Design review of a minibinder against an actinomycete esterase

A tyrosine on one helix of this actinomycete esterase stood out at the binding site, with a cluster of binder side chains gathered around it.

Target sequence: MPGVWTGDRVGYLGLSMGARYGLGVCARLGPTLKPVLGKFGLTAPDPMMEAMAASGVLRDSALGIDAPVLQHVQWDDEIFPLPGQLELFDLFPSPEKTPRARPGLHHRTRPDDEDAWCDYLVRHL

Starting binder, 77 residues: MTSEETADEALALLREDAGDDPPGALFVQVPAKPGGTVEARFGDEVVSVTADSEEARREAIRRIVERFRELAEEARQ

Folding the sequences together gives this model.
């Protein structure tokens, strides 16, 4: 039962590079780790970031995440543009996956963003 | 496996992938029963808050996420 105090539960919140590495961690540890991932996607205009973001390893990791996931989609993200963020979302096989999209450049974080991440963690932990 | 053991393994995997100085990632451990401790880790920072109700758990997680934002902002400077 979501939000009920039962069993071992761990939440993971990762943004930007934290989301990039969170893909691997969450894929390897499986459903006990409840991810909130954001401000990251599978394409980038910077060539070094693009080589990392488009790697087969990250796609394989995303395909291994079947736990409930919240993805924070940063609509105007100039580092990881929207199309790659939506591609990442599509890869999660999770039967429950939630995109939360907000306007703003990569570093823009609002208090109600933090509230939404908190509420998701509380609901699933 | 306990939630603490899961969080320790997650941190170990993060360090394996990202190296000795991994990017900040927030782990929140929730006790199996009311009256236990919500514990969070961000790098070497550990925050623990006793939670004996659903409201206390929400407040603990909210405080932890706010702390994470502060630490991430400081790291960018």
């Amino acid at each position: 039962m979501p939000g009920v105090w039962t069993g071992d539960r761990v939440g993971y919140l990762g943004l930007s590079m934290g989301a990039r590495y969170g893909l691997g961690v969450c894929a390897r540890l499986g459903p006990t780790l409840k991810p909130v991932l954001g401000k990251f996607g599978l394409t980038a205009p910077d060539p070094m970031m693009e080589a990392m973001a488009a790697s087969g390893v990250l796609r394989d990791s995303a395909l291994g995440i079947d736990a409930p996931v919240l993805q924070h989609v940063q609509w105007d993200d100039e580092i990881f543009p929207l199309p790659g963020q939506l591609e990442l979302f599509d890869l999660f096989p999770s039967p429950e996956k939630t995109p939360r999209a907000r306007p703003g450049l990569h570093h823009r974080t609002r208090p109600d963003d933090e509230d939404a991440w908190c509420d998701y963690l509380v609901r699933h932990l | 496996m306990t939630s603490e053991e899961t969080a320790d393994e997650a941190l170990a995997l993060l360090r394996e992938d990202a190296g000795d100085d991994p990017p900040g990632a927030l782990f929140v451990q929730v006790p199996a029963k009311p009256g236990g401790t919500v514990e969070a880790r961000f790098g070497d920072e550990v925050v623990s808050v006793t939670a004996d109700s659903e409201e206390a758990r929400r407040e603990a997680i909210r405080r932890i996420v706010e702390r994470f934002r502060e630490l991430a902002e400081e790291a960018r400077q």

That tyrosine, target Y21, met the binder's first helix. The binder's first strand paired with target residues R9 to L13, and its second helix ran along target E114, D115 and D119. All structures and effects on binding described here were computed, not measured. Each step modified, and was compared with, the best design so far.

1. The verdict on V30→Y with I61→L was improved predicted binding, and both substitutions were carried forward. On the first strand, Y30 reached target V122 as well as L125, but lost a backbone hydrogen bond to R9. On the second helix, L61 kept target C118 and released L121 and V122. The larger ring may have covered this hydrophobic patch better, though neither change was tested alone.

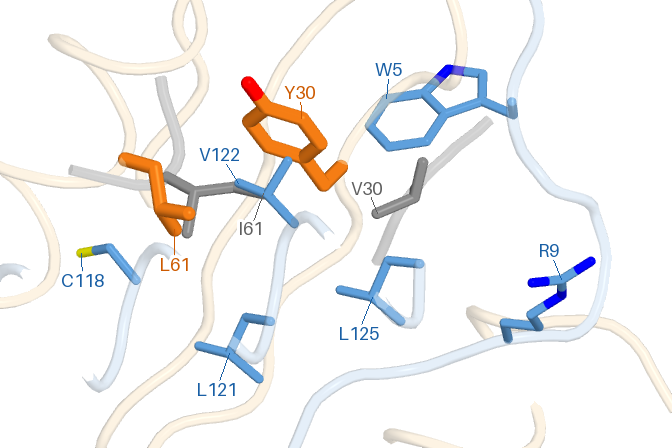
V30→Y and I61→L near target C118, V122 and L125, with old side chains gray, new ones orange and target residues blue. Only one of the repeated predictions is pictured each time, with dashes for its possible hydrogen bonds; the text goes by what most predictions agree on, which may be fewer bonds.

2. As far as predicted binding went, D17→Y, L26→R and R58→D were severely detrimental. Binder D17 had formed a salt bridge with target R20, L26 had rested against target L13, and R58 had paired with target D115 and D119. The variant could not be placed reliably, so its contacts were unknown, but an acid facing two aspartates was a plausible liability.

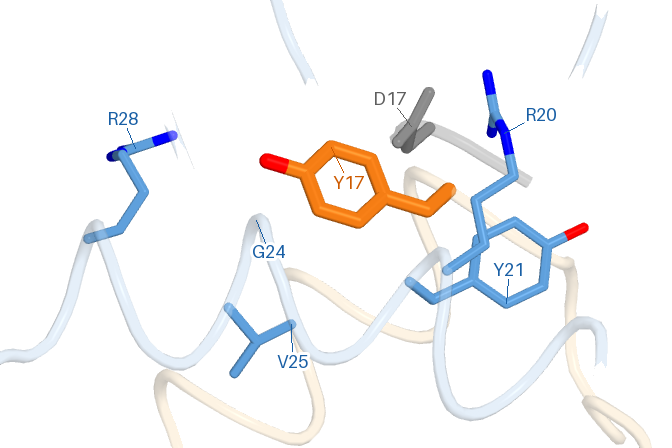
D17→Y beside target R20, Y21 and V25.

3. In the A10→V, D17→W variant, modelled recognition was far poorer. Both new first-helix side chains leaned on target V25, and W17 lay against target Y21 and G24 without the former salt bridge to R20. The binder shifted, suggesting that the added bulk fitted badly.

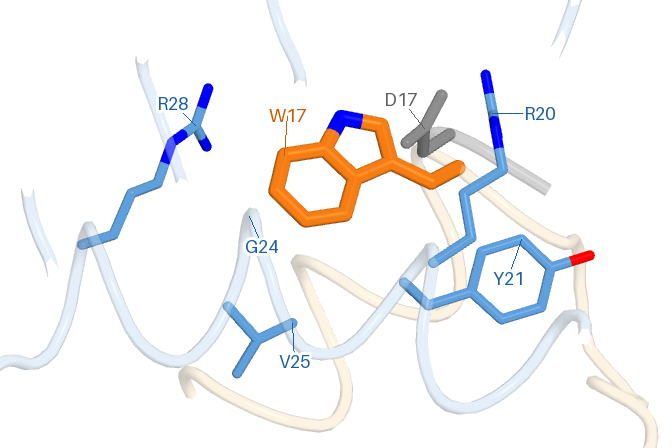
D17→W beside target R20, Y21, G24 and V25.

4. Per the model, V28→M, A32→S and R58→N greatly impaired recognition. Strand residue 28 lost its backbone hydrogen bond to target G11, while loop residue 32 stayed peripheral. N58 touched target V122 but gave up the salt bridges to D115 and D119. Weaker strand pairing and lost charge pairing could both have contributed.

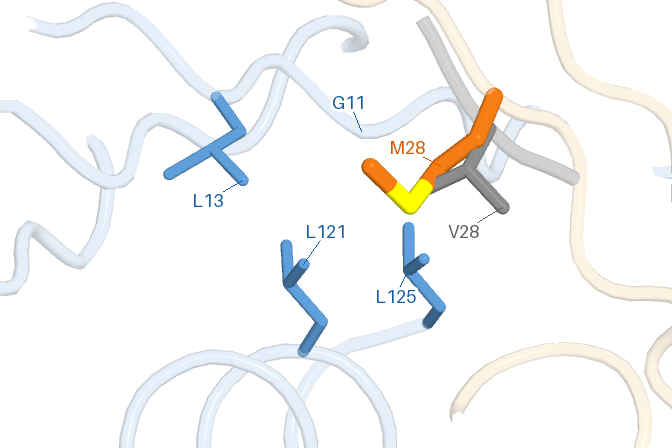
V28→M near target G11, L13, L121 and L125.

5. The L13→E, L61→I variant was judged a much weaker predicted binder. In the first helix, E13 gained a salt bridge to target R28 but lost the leucine's contact with L29. I61 regained target L121 and V122. The binder moved and shed other first-helix contacts, which the new charge pair apparently could not offset.

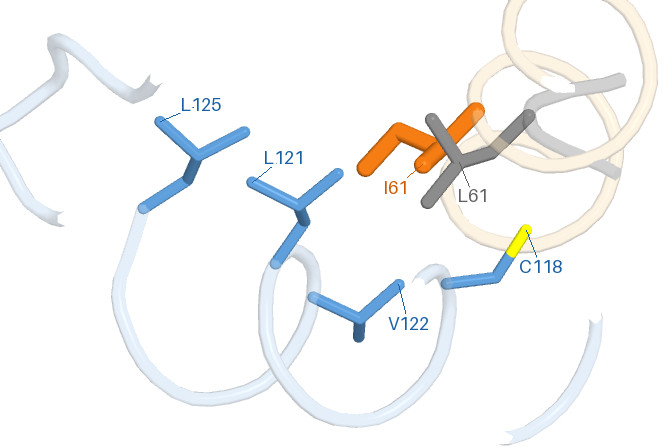
L61→I facing target C118, L121 and V122.

6. For computed binding, E9→W with E73→R was strongly detrimental. In the first helix, W9 lay on target L29 as the glutamate had, and second-helix residue 73 only grazed the target in either form. Binder R58 and R62 lost hydrogen bonds to the target backbone, but contacts at the substituted positions did not explain the drop.

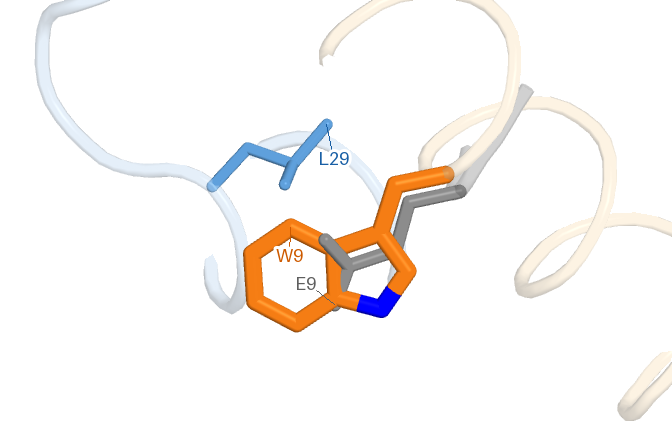
E9→W against target L29.

7. With A25→E and P31→F, predicted recognition fell far below that of the best design so far. Strand residue 25 left target Y12, and loop residue 31 left target W5. The binder shifted and lost backbone hydrogen bonds to target L13 and L15, so disrupted strand pairing was a likely cause.

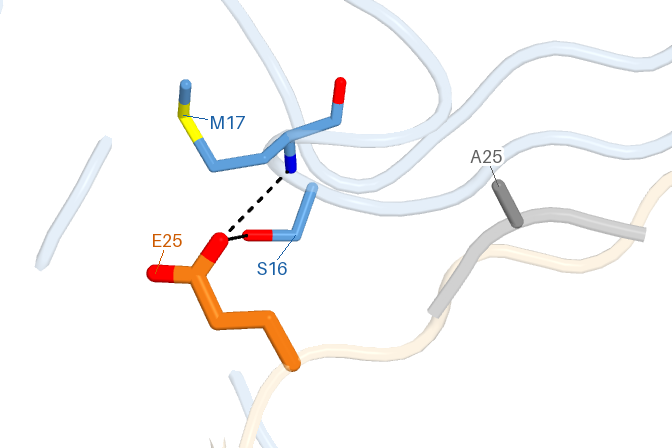
A25→E near target S16 and M17, with the old binder laid onto the new pose.

8. The model indicated that L13→V, R62→Y and R69→L impaired recognition. Binder V13 traded target L29 for V25. On the second helix, Y62 hydrogen-bonded to target D119 and L69 reached target W117, but the arginines' salt bridges to E114 and D115 were gone. Neutral replacements seemed less suited to this acidic surface.

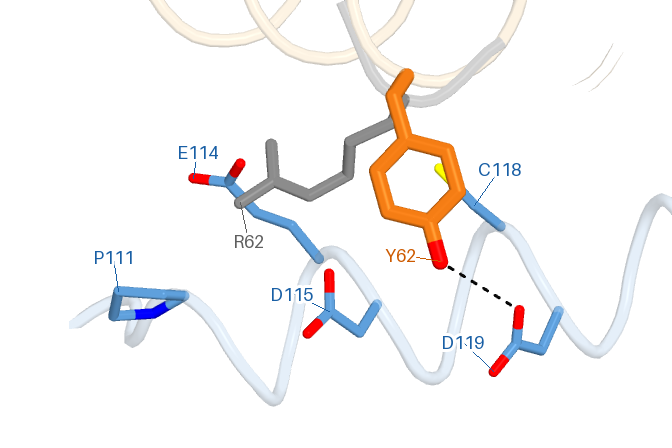
R62→Y facing target E114, D115, C118 and D119.

9. For R57→K, E66→R and R76→E, the verdict was a greatly improved predicted binder, and all three second-helix substitutions were kept. R66 replaced a like-charge encounter with target E114 by a salt bridge. E76 hydrogen-bonded to target S16, H106 and H107, which the arginine had only brushed; a carboxylate is a good acceptor for such donors. Binder E73 gained a hydrogen bond to target T109, while residue 57 made no lasting contact in either form.

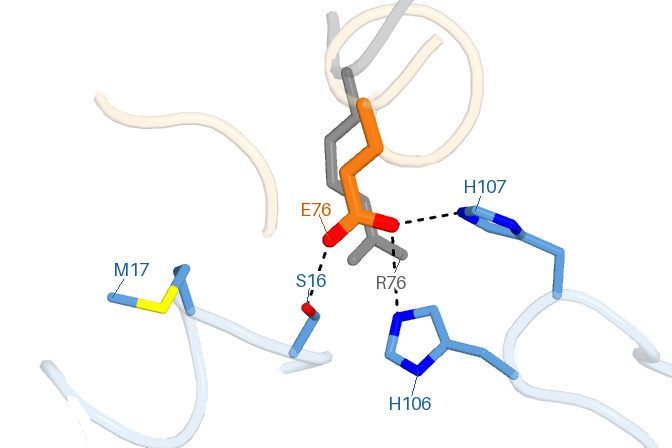
R76→E near target S16, H106 and H107.

10. As for modelled binding, the reversals R66→E and E76→R were highly detrimental. E66 again faced the like charge of target E114, and R76 held target H107 but not S16 or H106. Because K57 remained, the previous gain appeared to come from positions 66 and 76, singly or together.

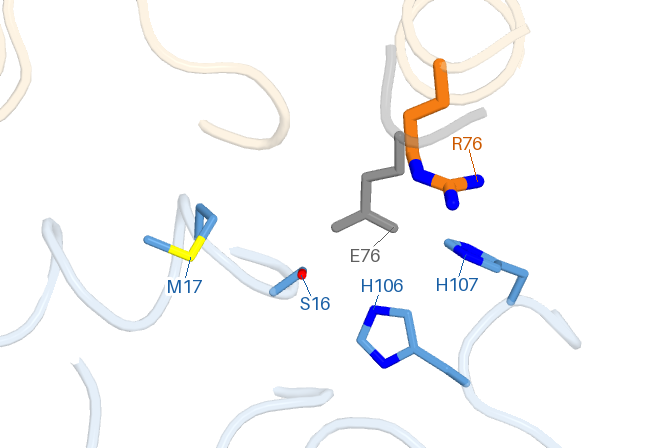
E76→R near target S16, H106 and H107.

11. In the P31→I, A32→T, E76→K variant, computed recognition was much poorer. In the loop, I31 gained target W5 and T32 made only glancing contact. K76 bonded to target H107 alone, echoing the arginine and suggesting a preference for glutamate, although the loop changes may have shared the blame.

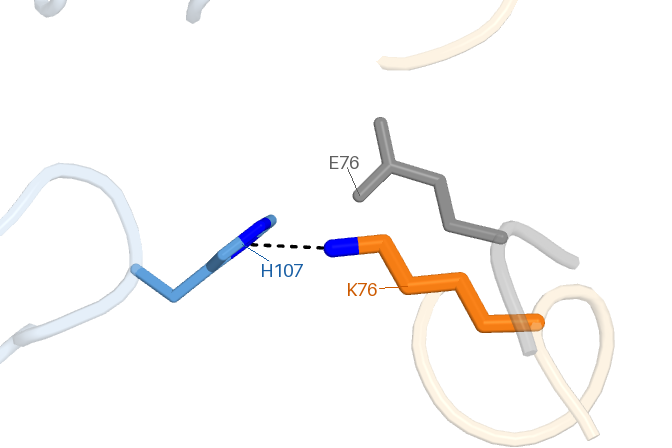
E76→K beside target H107, with the old binder laid onto the new pose.

12. Per the model, T6→I with F27→V enhanced recognition, and both were carried forward. In the first helix, I6 gave up a hydrogen bond to the backbone of target D8, kept V10 and added T32. On the strand, V27 kept target Y12 but released V10, and binder Y30 regained its backbone bond to target R9. Redistributing bulk around target V10 may have seated the binder better.

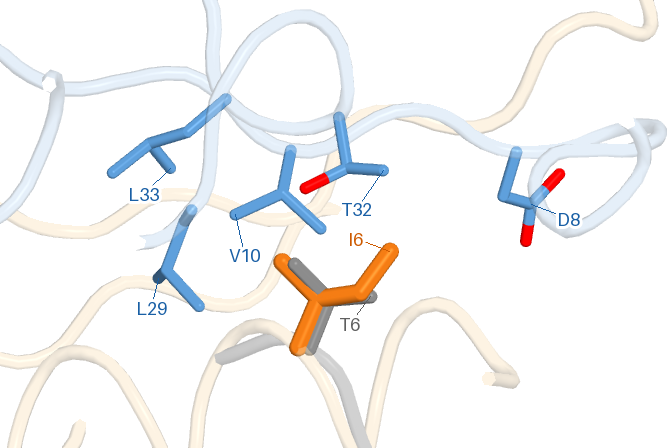
T6→I near target D8, V10 and T32.

13. The L13→R, A25→S variant was rated a roughly equivalent predicted binder and was not kept. Binder R13 still lay against target V25 and R28, but lost L29 and brought a positive charge near R28. S25 added a hydrogen bond to target Y12. The effects may have been small or offsetting.

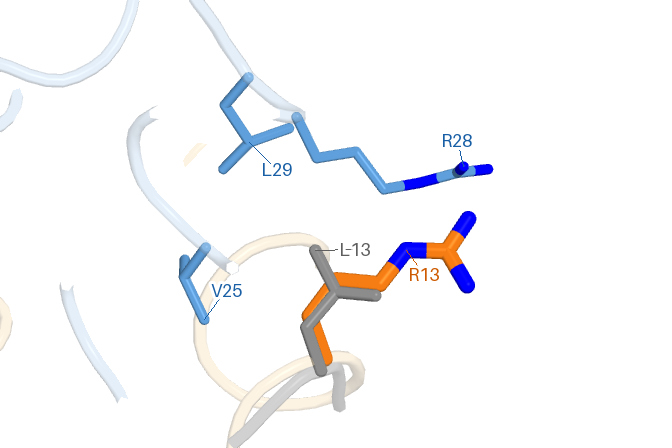
L13→R facing target V25, R28 and L29.

14. Where predicted binding was concerned, reverting I6→T and Y30→V was detrimental. T6 still touched target V10 and T32 and added L33, while V30 lost target V122 but gained a backbone bond to D8. The result supported keeping I6 and Y30 as a pair without showing which mattered more.

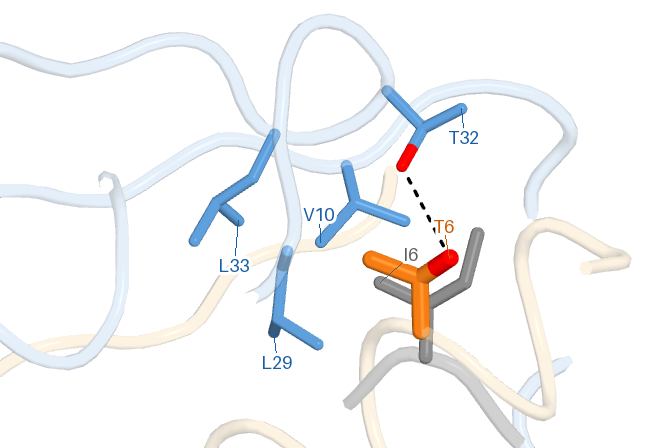
I6→T near target V10, T32 and L33.

15. With Q29→A and G35→A, modelled recognition was poorer than in the best design so far. Strand residue 29 only skimmed target R9 and V10 before and after, and loop residue 35 had no stable contact. Binder Y30 lost target V122, but the contacts offered no direct explanation.

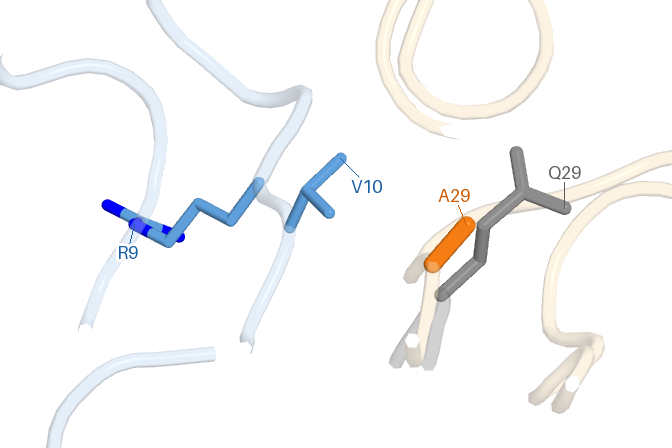
Q29→A beside target R9 and V10.

16. By the model's estimate, Q29→A with A51→V left recognition about intact, and neither was adopted. A29 now met target W5 and G7, while third-strand residue 51 stayed off the interface. This cast suspicion on G35→A in the previous step, perhaps through lost loop flexibility, though it was never tried alone.

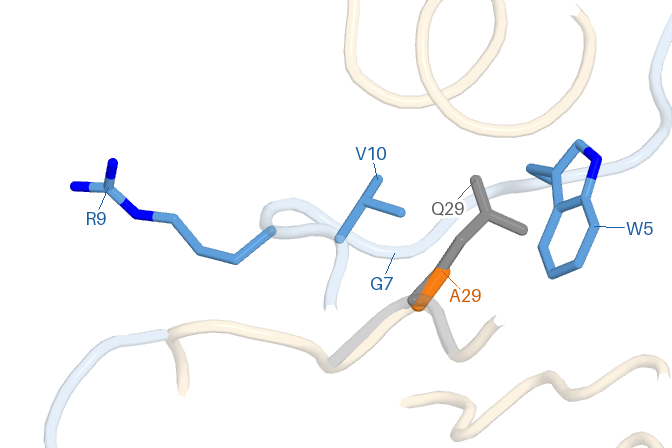
Q29→A near target W5, G7, R9 and V10.

17. The verdict on A25→S with V47→I was essentially unchanged predicted binding, so the pair was dropped. S25 again hydrogen-bonded to target Y12, and third-strand residue 47 made no consistent contact in either form. Serine thus seemed tolerated at position 25, with no evident benefit.

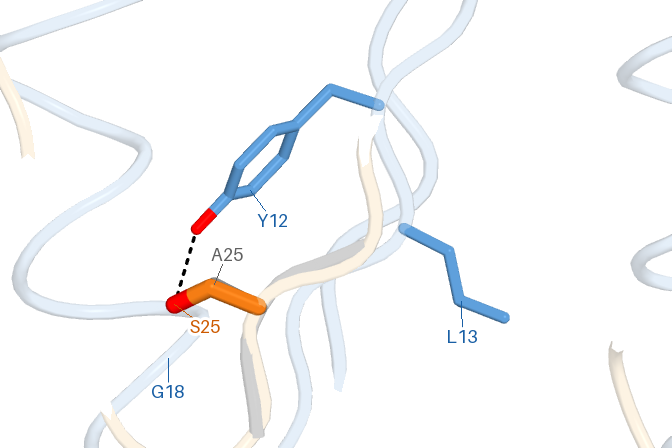
A25→S near target Y12, L13 and G18.

18. As far as computed binding went, S3→T, V65→N and R66→S were very detrimental. In the first helix, T3 extended from target D8 to R9 and V10. On the second helix, polar N65 lost the valine's contact with target L13, and S66 lost the salt bridge to target E114. Either loss could have driven the decline.

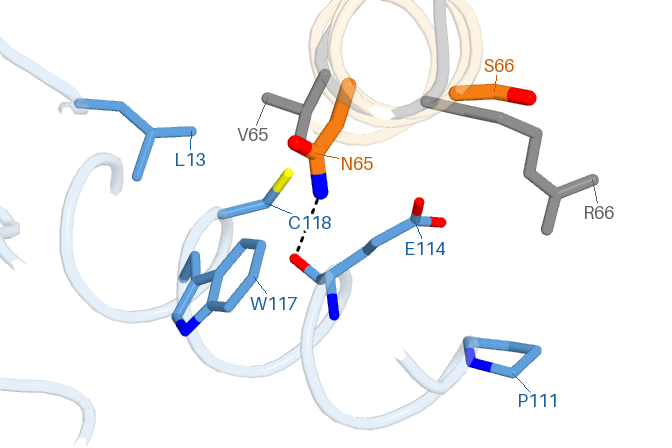
V65→N and R66→S near target L13, E114 and C118.

The best design overall came from step 12 and was predicted to bind far better than the start. It carried T6→I, F27→V, V30→Y, R57→K, I61→L, E66→R and R76→E.

Final sequence: MTSEEIADEALALLREDAGDDPPGALVVQYPAKPGGTVEARFGDEVVSVTADSEEAKREALRRIVRRFRELAEEAEQ

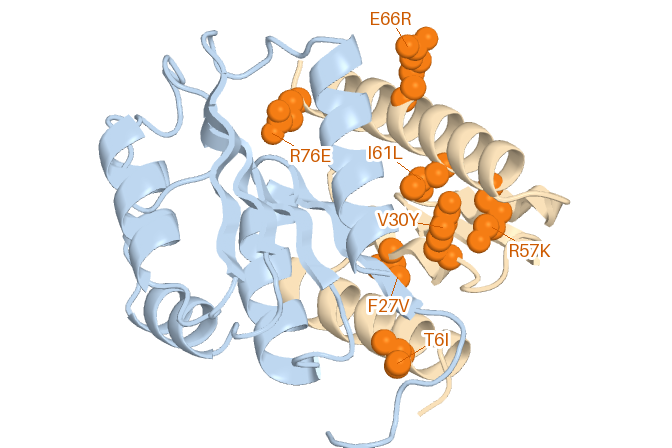
The whole final complex, with the target pale blue, the binder pale orange and side chains that differ from the start as orange spheres.

The predictions favored a second helix matched to the target's polar surface: arginines at binder positions 58, 66 and 69 facing target E114, D115 and D119, and glutamate at 76 facing target S16, H106 and H107. They also favored intact backbone pairing through binder residues 24, 26, 28 and 30, with a small side chain at 25. Nonpolar packing completed the preferred interface, with binder I6 on target V10, binder L13 and L14 around target V25, Y30 on target V122 and L125, and L61 and V65 on target C118.

Since substitutions came in groups, the warnings were inferences. The predictions disfavored variants that removed the arginines facing the acidic helix, put a positive charge at binder position 76, added bulk beside target Y21 and V25, or loosened the paired strand.